# Reading a minibinder's interface with a bacterial oxidoreductase

The starting design is a 67-residue minibinder built around two helices. Its target is a bacterial oxidoreductase, possibly just one domain of the enzyme, and modelling cannot say with confidence how the design sits on it. Nothing here is measured in an experiment: all structures and effects on binding are computational predictions.

Target sequence: MAENFSMLELVWRVRKGGRGRTQRNYLDFVVDGQSLHDLLESGDNIGCLGWLSLDLEKVILEQLVTERLSELGNDRYAIYICAECGDIGCGAITVQIEKTEDGFVWHNFGYENNYDECMPHLERYRQIGAFYFKEVEYLNALTARPVLGR

Starting binder: NKREFKIRTTEIRIARHDKSIAEYKEIVAAFEAAGLEDTDEGSAAQAKLGALYYARSQLRKLLKRLR

Folding the sequences together gives this model.
């Protein structure tokens, strides 16, 4: 039943700065017009793209297309991360990403911190289903760079 | 080898933090020299440096457990 494909977009979003808080402009994951930041109730965890170094962003993009192993050593990838340090150990929203015949699937969302090598906490997102993406549309979405401030 | 992979990625993560710590130490020092440490920007820089130290400390503990 992989014929119900979703559309992924990257859309600029701001995490407002303030006292003791770094302002971040980051690329949010928007699926079928729905912000995943909102859907996953991500709070102060922000998207992993658009604000880290170019070298690190390249690594992340390779992971999101499953061409590089996750730093967790499994098929789970952090998509919303700590807005201050950027390290998944400070708490991250993770998802299983697998290559499929027709593209990619994002499923089994969870929350985790790997300082203690704990298993992901999947219960929080149990109601979130899988998102199936067609390969070309997925790759195009991840490489698009919308104009900042849109 | 799963354990060796985790050791290597943890070492890389620590190196990223070392670089960021060095950069933010200079940024914080510049705010202090200008008398601006109590502004929103100065306090954000201080908070960032603190978060980097904490994360590096946690990663160092993880690395010791893996080795």
């Amino acid at each position: 039943m992989a014929e119900n494909f979703s559309m992924l977009e990257l859309v600029w979003r701001v995490r407002k700065g303030g006292r003791g808080r770094t302002q971040r402009n980051y690329l949010d994951f928007v699926v079928d017009g729905q912000s995943l930041h909102d859907l996953l109730e991500s709070g102060d965890n922000i998207g992993c793209l658009g604000w880290l170094s170019l070298d690190l962003e390249k690594v992340i993009l390779e992971q999101l297309v499953t061409e590089r192993l996750s730093e967790l050593g499994n098929d789970r990838y952090a998509i919303y991360i700590c807005a201050e340090c950027g390290d998944i150990g400070c708490g991250a929203i993770t998802v299983q990403i697998e290559k499929t015949e027709d593209g990619f699937v994002w499923h089994n969302f969870g929350y985790e911190n790997n300082y203690d090598e704990c298993m992901p906490h999947l219960e929080r997102y149990r109601q979130i289903g899988a998102f199936y993406f067609k390969e070309v549309e997925y790759l195009n979405a991840l490489t698009a760079r919308p104009v900042l401030g849109r | 080898n799963k354990r060796e992979f985790k050791i290597r990625t943890t070492e890389i993560r620590i190196a990223r933090h070392d670089k960021s710590i060095a950069e933010y130490k200079e940024i914080v020092a510049a705010f202090e020299a200008a008398g601006l440490e109590d502004t929103d920007e100065g306090s954000a820089a201080q908070a960032k440096l603190g978060a980097l130290y904490y994360a590096r400390s946690q990663l160092r503990k993880l690395l010791k457990r893996l080795r």

Each trial mutates the incumbent, the best design so far, and is judged against it. Mutations are always in the binder, and target residues are identified as such.

## Trial 1: R13K and L59A

R13K swaps one positive side chain for another in helix 1, and L59A trims a leucine in helix 2. Neither original residue has a reliably known partner. The variant is predicted to be affinity-lowering. Its placement is also uncertain, so contacts cannot explain the drop, and the mutations are discarded.

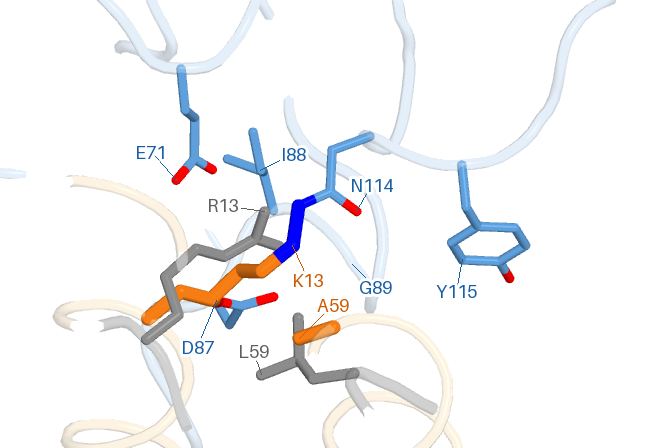
R13K and L59A, with old side chains in gray, new ones in orange and target residues, including D87, I88 and Y115, in blue. Here and below, any dashes link polar atoms that lie close in one sampled model; the text goes by what most predictions agree on, which may be fewer bonds.

## Trial 2: F5M and D40E

F5M replaces a ring in helix 1 with a flexible chain, while D40E lengthens an acid in helix 2. Again, the original contacts are unknown. The model estimates that the pair diminishes binding. No dependable arrangement emerges to suggest why, and the starting design remains the incumbent.

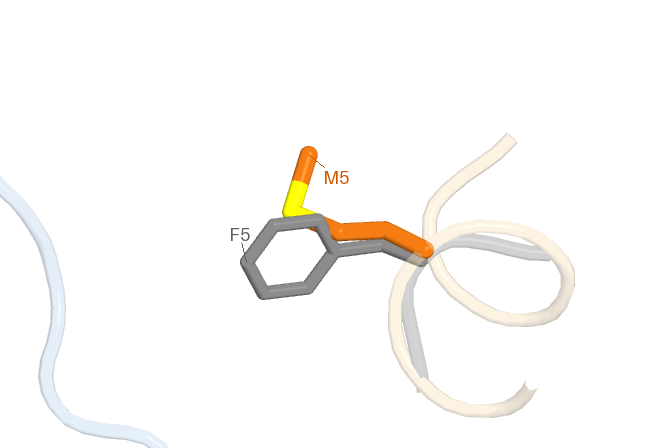
F5M, with the old binder laid onto the new pose and no target residue near enough to draw.

## Trial 3: L52H

L52, a helix 2 leucine with no established partner, becomes histidine. Relative to the incumbent, L52H is predicted to bind far better. The binder now adopts a credible pose, with H52 resting against the target's C85. A flat, partly polar ring may suit a cysteine flanked by acidic residues, although this contact hardly explains so large a change. L52H is carried forward.

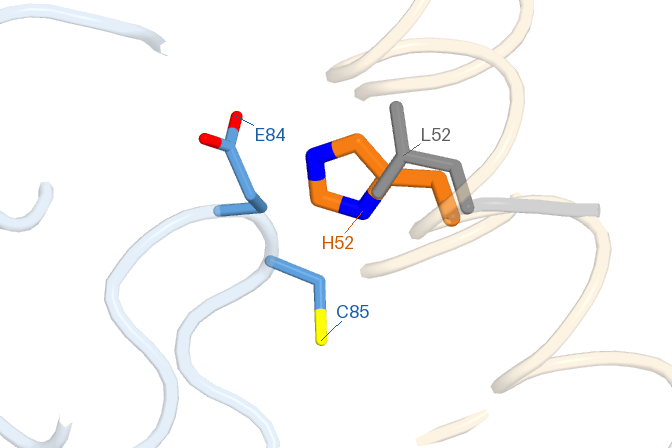
L52H beside target residues E84 and C85.

## Trial 4: S43D

S43, in helix 2, hydrogen-bonds to the backbone of the target's G20. With aspartate here, the design underperforms the incumbent in the prediction. D43 keeps that bond and adds packing and a salt bridge with the target's R19, but the binder's D38 loses its backbone hydrogen bond to R19. Another acid near the binder's D38 and D40 may disturb the way they hold this loop. Serine stays.

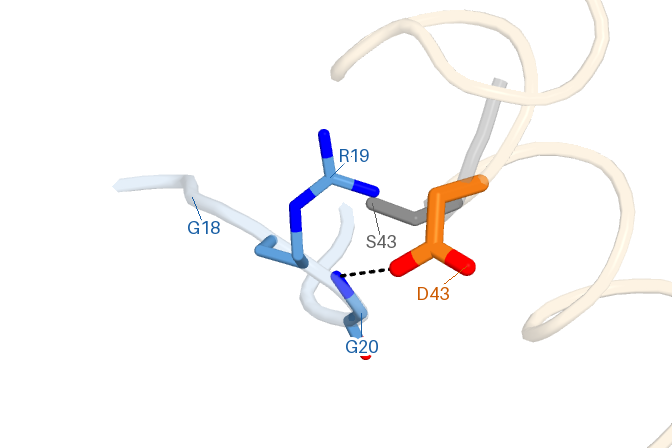
S43D beside target residues G18, R19 and G20.

## Trial 5: H17Q and L66A

H17, in helix 1, lies against the target's C85 and D87 and hydrogen-bonds to D87. L66, at the end of helix 2, only grazes the target's E117. They become glutamine and alanine. In terms of predicted binding, this is a large step backward, and the pose becomes unreliable. Losing the well-connected histidine is the likelier cause, but the trial cannot separate the mutations. Neither is kept.

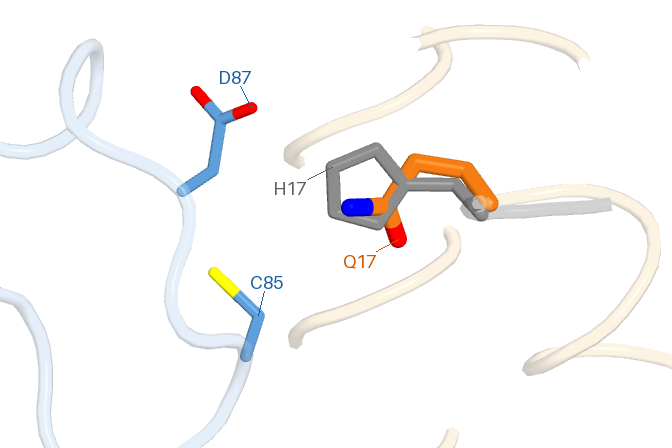
H17Q near target residues C85 and D87, with the variant laid onto the earlier design's pose.

## Trial 6: D40Y and A55F

Both mutations put aromatic rings on helix 2. D40 sits against the target's G18 and R19, while A55 lightly brushes its C85, D87 and Y115. The variant is predicted to be strongly affinity-lowering, and the model can no longer place it with confidence. Tyrosine removes a negative charge beside an arginine, and phenylalanine may not fit where alanine did. Either could be responsible, and both are dropped.

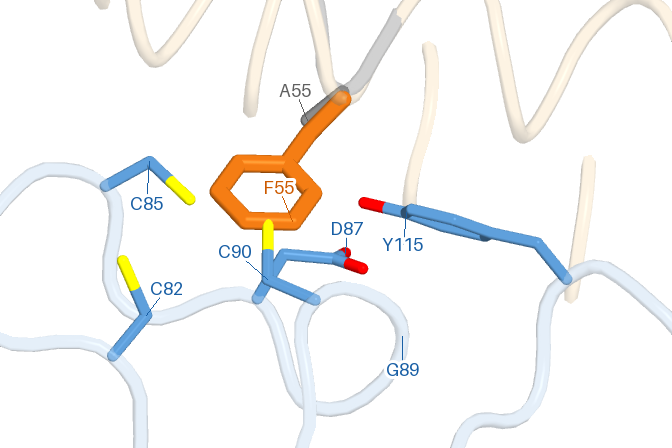
A55F among target residues including C85, D87 and Y115, with the variant laid onto the earlier design's pose.

## Trial 7: R16I

R16, in helix 1, leans on the target's L56 and forms a salt bridge with its E71. The model estimates that isoleucine here sharply diminishes binding. The pose is no longer trustworthy. Arginine offers both a greasy stem and a charged tip, and a short, branched hydrocarbon presumably cannot do both jobs. R16 stays.

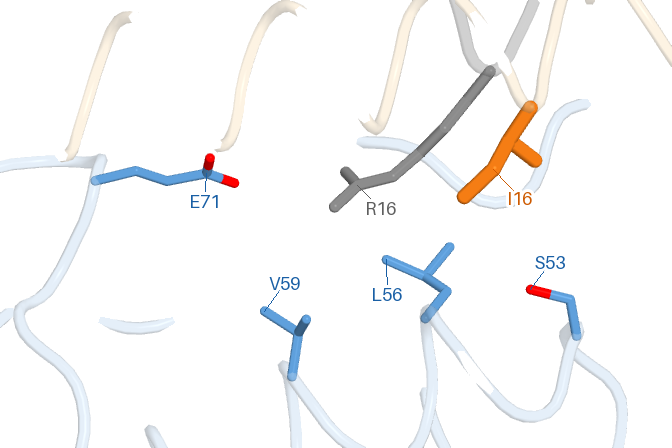
R16I with target residues S53, L56, V59 and E71.

## Trial 8: L66Y

L66, which makes only glancing contact with the target's E117, becomes tyrosine. Relative to the incumbent, L66Y is predicted to bind better. Y66 lies against E117 and hydrogen-bonds to it. The binder's R65 gains a salt bridge with the same glutamate while giving up a hydrogen bond to the backbone of the target's Y115, and the binder's F5 leaves the target's S70. Tyrosine's reach and hydroxyl likely suit an acidic partner better than leucine's hydrocarbon does. L66Y joins L52H in the incumbent.

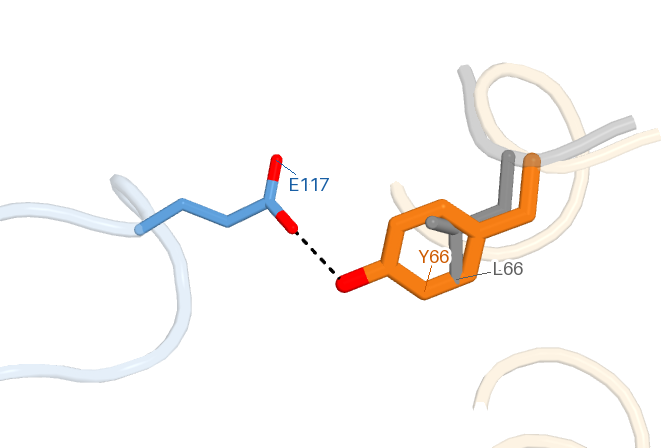
L66Y beside the target's E117.

## Trial 9: S43D

S43D is now tried with Y66 present, and the serine still hydrogen-bonds to the backbone of the target's G20. The variant is predicted to underperform the incumbent. Aspartate again contacts the target's R19 and forms a salt bridge, and the binder's D38 again loses its backbone hydrogen bond there. This time the G20 bond goes too. In both backgrounds the new charge pair seems not to repay the local disturbance, so S43 is retained.

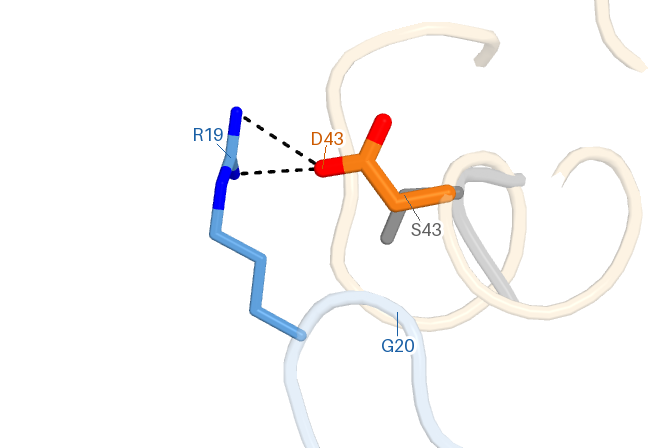
S43D beside target residues R19 and G20.

## Trial 10: R16N

R16, which spans the target's L56 and E71, becomes a short, neutral asparagine. In terms of computed binding, R16N is a major step backward. N16 just skims the target's S53 and L56, and the pose shifts. The binder's K2, I12 and R13 find new packing, but its K6 loses a salt bridge to the target's E117 and R13 loses a hydrogen bond to the target's N114. Polarity apparently cannot replace arginine's length and charge, and the mutation is rejected.

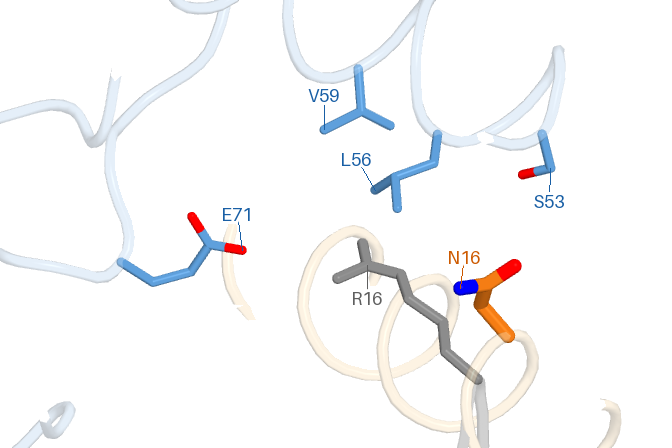
R16N with target residues S53, L56, V59 and E71.

## Trial 11: H52V and Q58M

In helix 2, H52 touches the target's C85 and Q58 touches its Y115. They become valine and methionine. The variant is predicted to be roughly affinity-preserving. Each replacement keeps its predecessor's partner. The binder's A55 gains contact with C85 as H17 loses it, and its K48 moves from the target's T22 to E84. Packing may matter more than polarity at the mutated positions, but with no clear gain the incumbent stands.

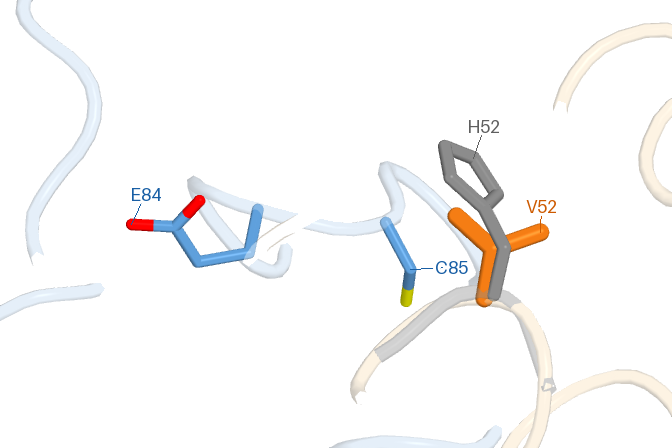
H52V beside target residues E84 and C85.

## Trial 12: R13M

R13, in helix 1, forms a salt bridge with the target's D87, lies against I88 and hydrogen-bonds to N114. The model estimates that methionine here greatly diminishes binding. No convincing pose remains. Methionine resembles arginine's stem but has neither its charge nor its hydrogen-bond donors, which suggests that the tip is what matters most. R13 is kept.

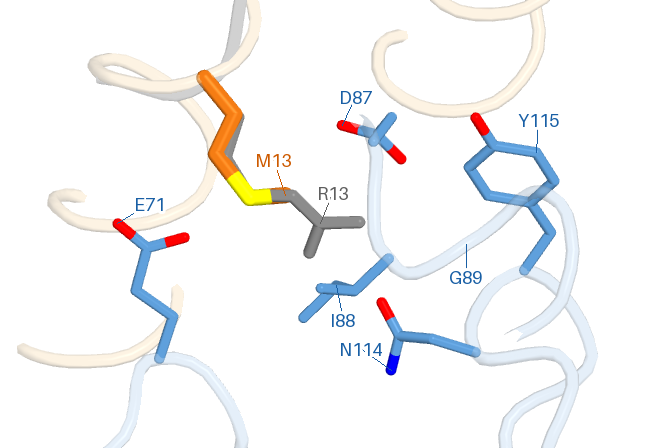
R13M near target residues including D87, I88 and N114, with the variant laid onto the earlier design's pose.

## Trial 13: R16Y

Tyrosine now replaces R16, the partner of the target's L56 and E71. Relative to the incumbent, R16Y is expected to bind worse. Y16 nestles against the target's L52, L56 and C85 and hydrogen-bonds to the C85 backbone. The pose shifts, bringing new contacts along helix 1 but pulling the binder's F5 off the target's L69 and G73 and its K6 off E117. The ring's contacts may soften the loss compared with isoleucine or asparagine, yet none of these replacements can form the E71 salt bridge. Arginine remains.

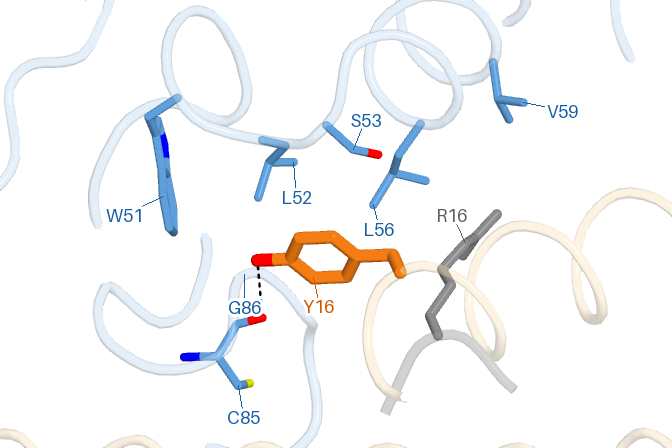
R16Y among target residues including L52, L56 and C85.

## Trial 14: H52V

H52, resting on the target's C85, becomes valine, this time alone. The variant about matches the incumbent in predicted binding. V52 still meets C85, the small rearrangements of trial 11 recur, and the binder's A44 gains contact with the target's R21. The benefit in trial 3 therefore seems not to depend on histidine's ring or polarity. The contacts do not explain why leucine fares so much worse. The incumbent keeps H52.

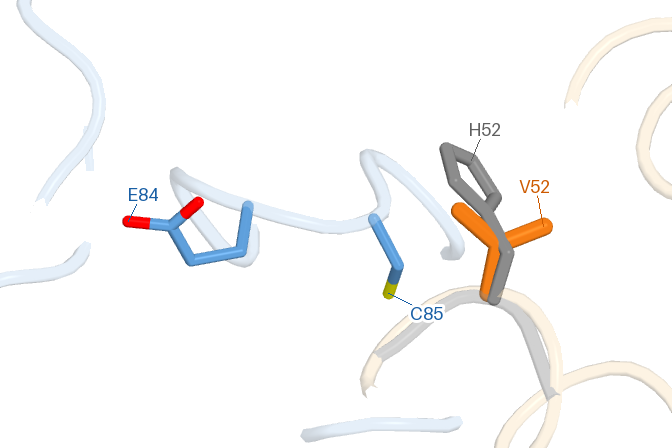
H52V on its own, beside target residues E84 and C85.

## Trial 15: T9N and R13N

Both mutations place asparagine in helix 1. T9 lies against the target's E71, and R13 engages its D87, I88 and N114. In terms of predicted binding, the pair is a long step backward, leaving the binder's position in doubt. Trial 12 suggests that losing R13 could account for this unaided, so little can be concluded about T9N. Neither mutation is adopted.

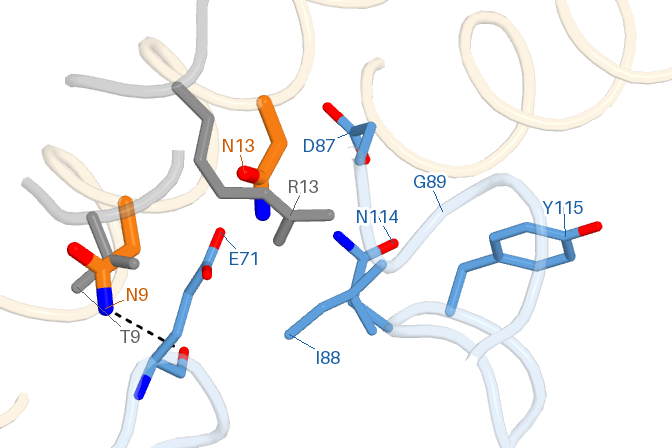
R13N and T9N with target residues including E71, D87, I88 and N114.

## Trial 16: A55V

A55, which in the incumbent sits against the target's D87, grows to valine. The variant is predicted to be approximately affinity-preserving. V55 keeps D87 and also reaches the target's G89. Elsewhere, the binder's K6 loses its salt bridge to the target's E117, D38 its backbone hydrogen bond to the target's R19, and L59 its contact with the target's Y115. The extra packing may simply offset these losses. Alanine stays.

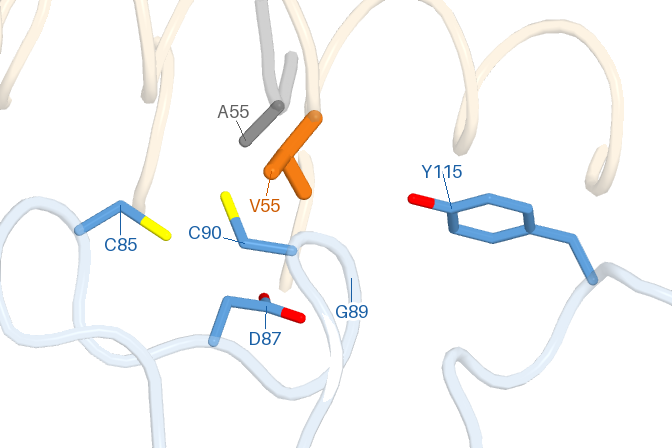
A55V among target residues including C85, D87, G89 and Y115.

## Trial 17: A47Y and K48A

These neighbours lie in helix 2. A47, against the target's G20, becomes tyrosine. K48, which touches the target's T22 and sits near its like-charged R24, becomes alanine. The model estimates that the pair boosts binding. Y47 spans the target's G20 and E84, while A48 keeps only faint contact with T22 and E84. The binder's F5 and A44 also pick up the target's E71 and R21, respectively. Broader packing, relief of charge repulsion or both could explain the gain, as neither mutation is tested alone. Both are carried forward.

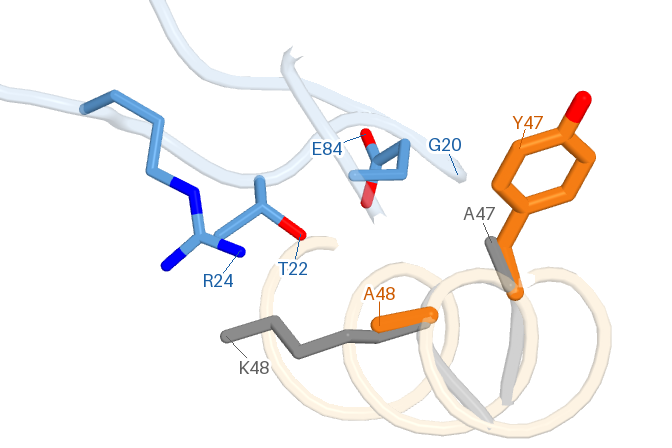
K48A and A47Y with target residues G20, T22, R24 and E84.

## Trial 18: Y54F

Y54, in helix 2, makes marginal contact with the target's Y115, and phenylalanine removes its hydroxyl. Relative to the incumbent, Y54F is predicted to bind about the same. F54 is equally peripheral, though the binder's F5 slips off the target's E71. The hydroxyl appears to contribute little, and the incumbent is unchanged.

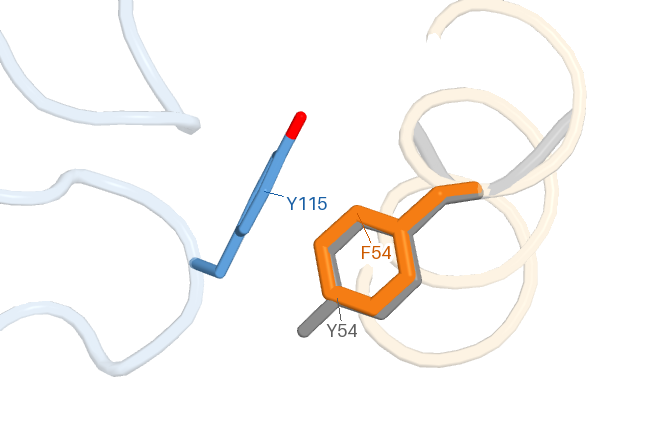
Y54F beside the target's Y115.

## The final design

The best design comes from trial 17 and carries A47Y, K48A, L52H and L66Y. It has a confidently modelled interface and is predicted to bind far better than the start.

Final binder: NKREFKIRTTEIRIARHDKSIAEYKEIVAAFEAAGLEDTDEGSAAQYALGAHYYARSQLRKLLKRYR

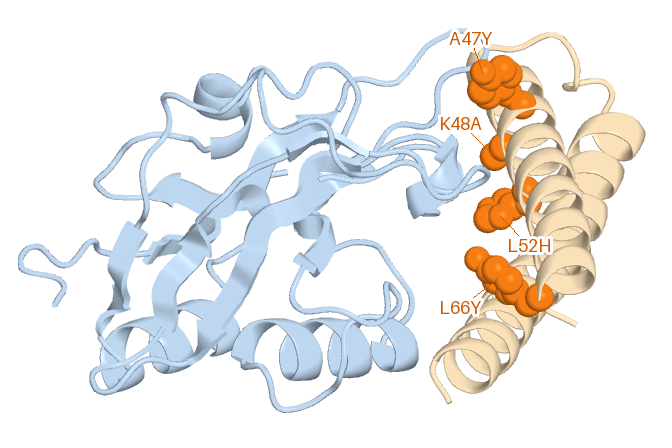
The final complex, with the target in pale blue, the binder in pale orange and side chains that differ from the start as orange spheres.

## What this target wants from a binder

The predictions favor long, positive side chains on helix 1 facing the target's acids. The binder's R13 serves the target's D87, I88 and N114, and its R16 serves L56 and E71. Neutral replacements fare worse at both positions. The binder's H17, which hydrogen-bonds to the target's D87, also looks worth keeping, though it is never mutated alone.

Opposite the target's loop from G18 to T22, the predictions favor the binder's existing acids, D38 and D40, and a small, neutral S43. Another acid at position 43 is best avoided despite the salt bridge it offers. Tyrosine at 47 with alanine at 48 is favored as a pair, covering the target's G20 and E84 and removing a positive charge near its R24.

Further along helix 2, the models prefer histidine or valine to leucine at 52, against the target's C85. Position 55 accepts alanine or valine, while a large ring there is suspect. The binder's Q58, L59 and L62 cover the target's Y115, and nearby position 54 tolerates either ring tried. At the helix end, the predictions favor a tyrosine at 66 that can hydrogen-bond to the target's E117, alongside salt bridges from the binder's K6 and R65.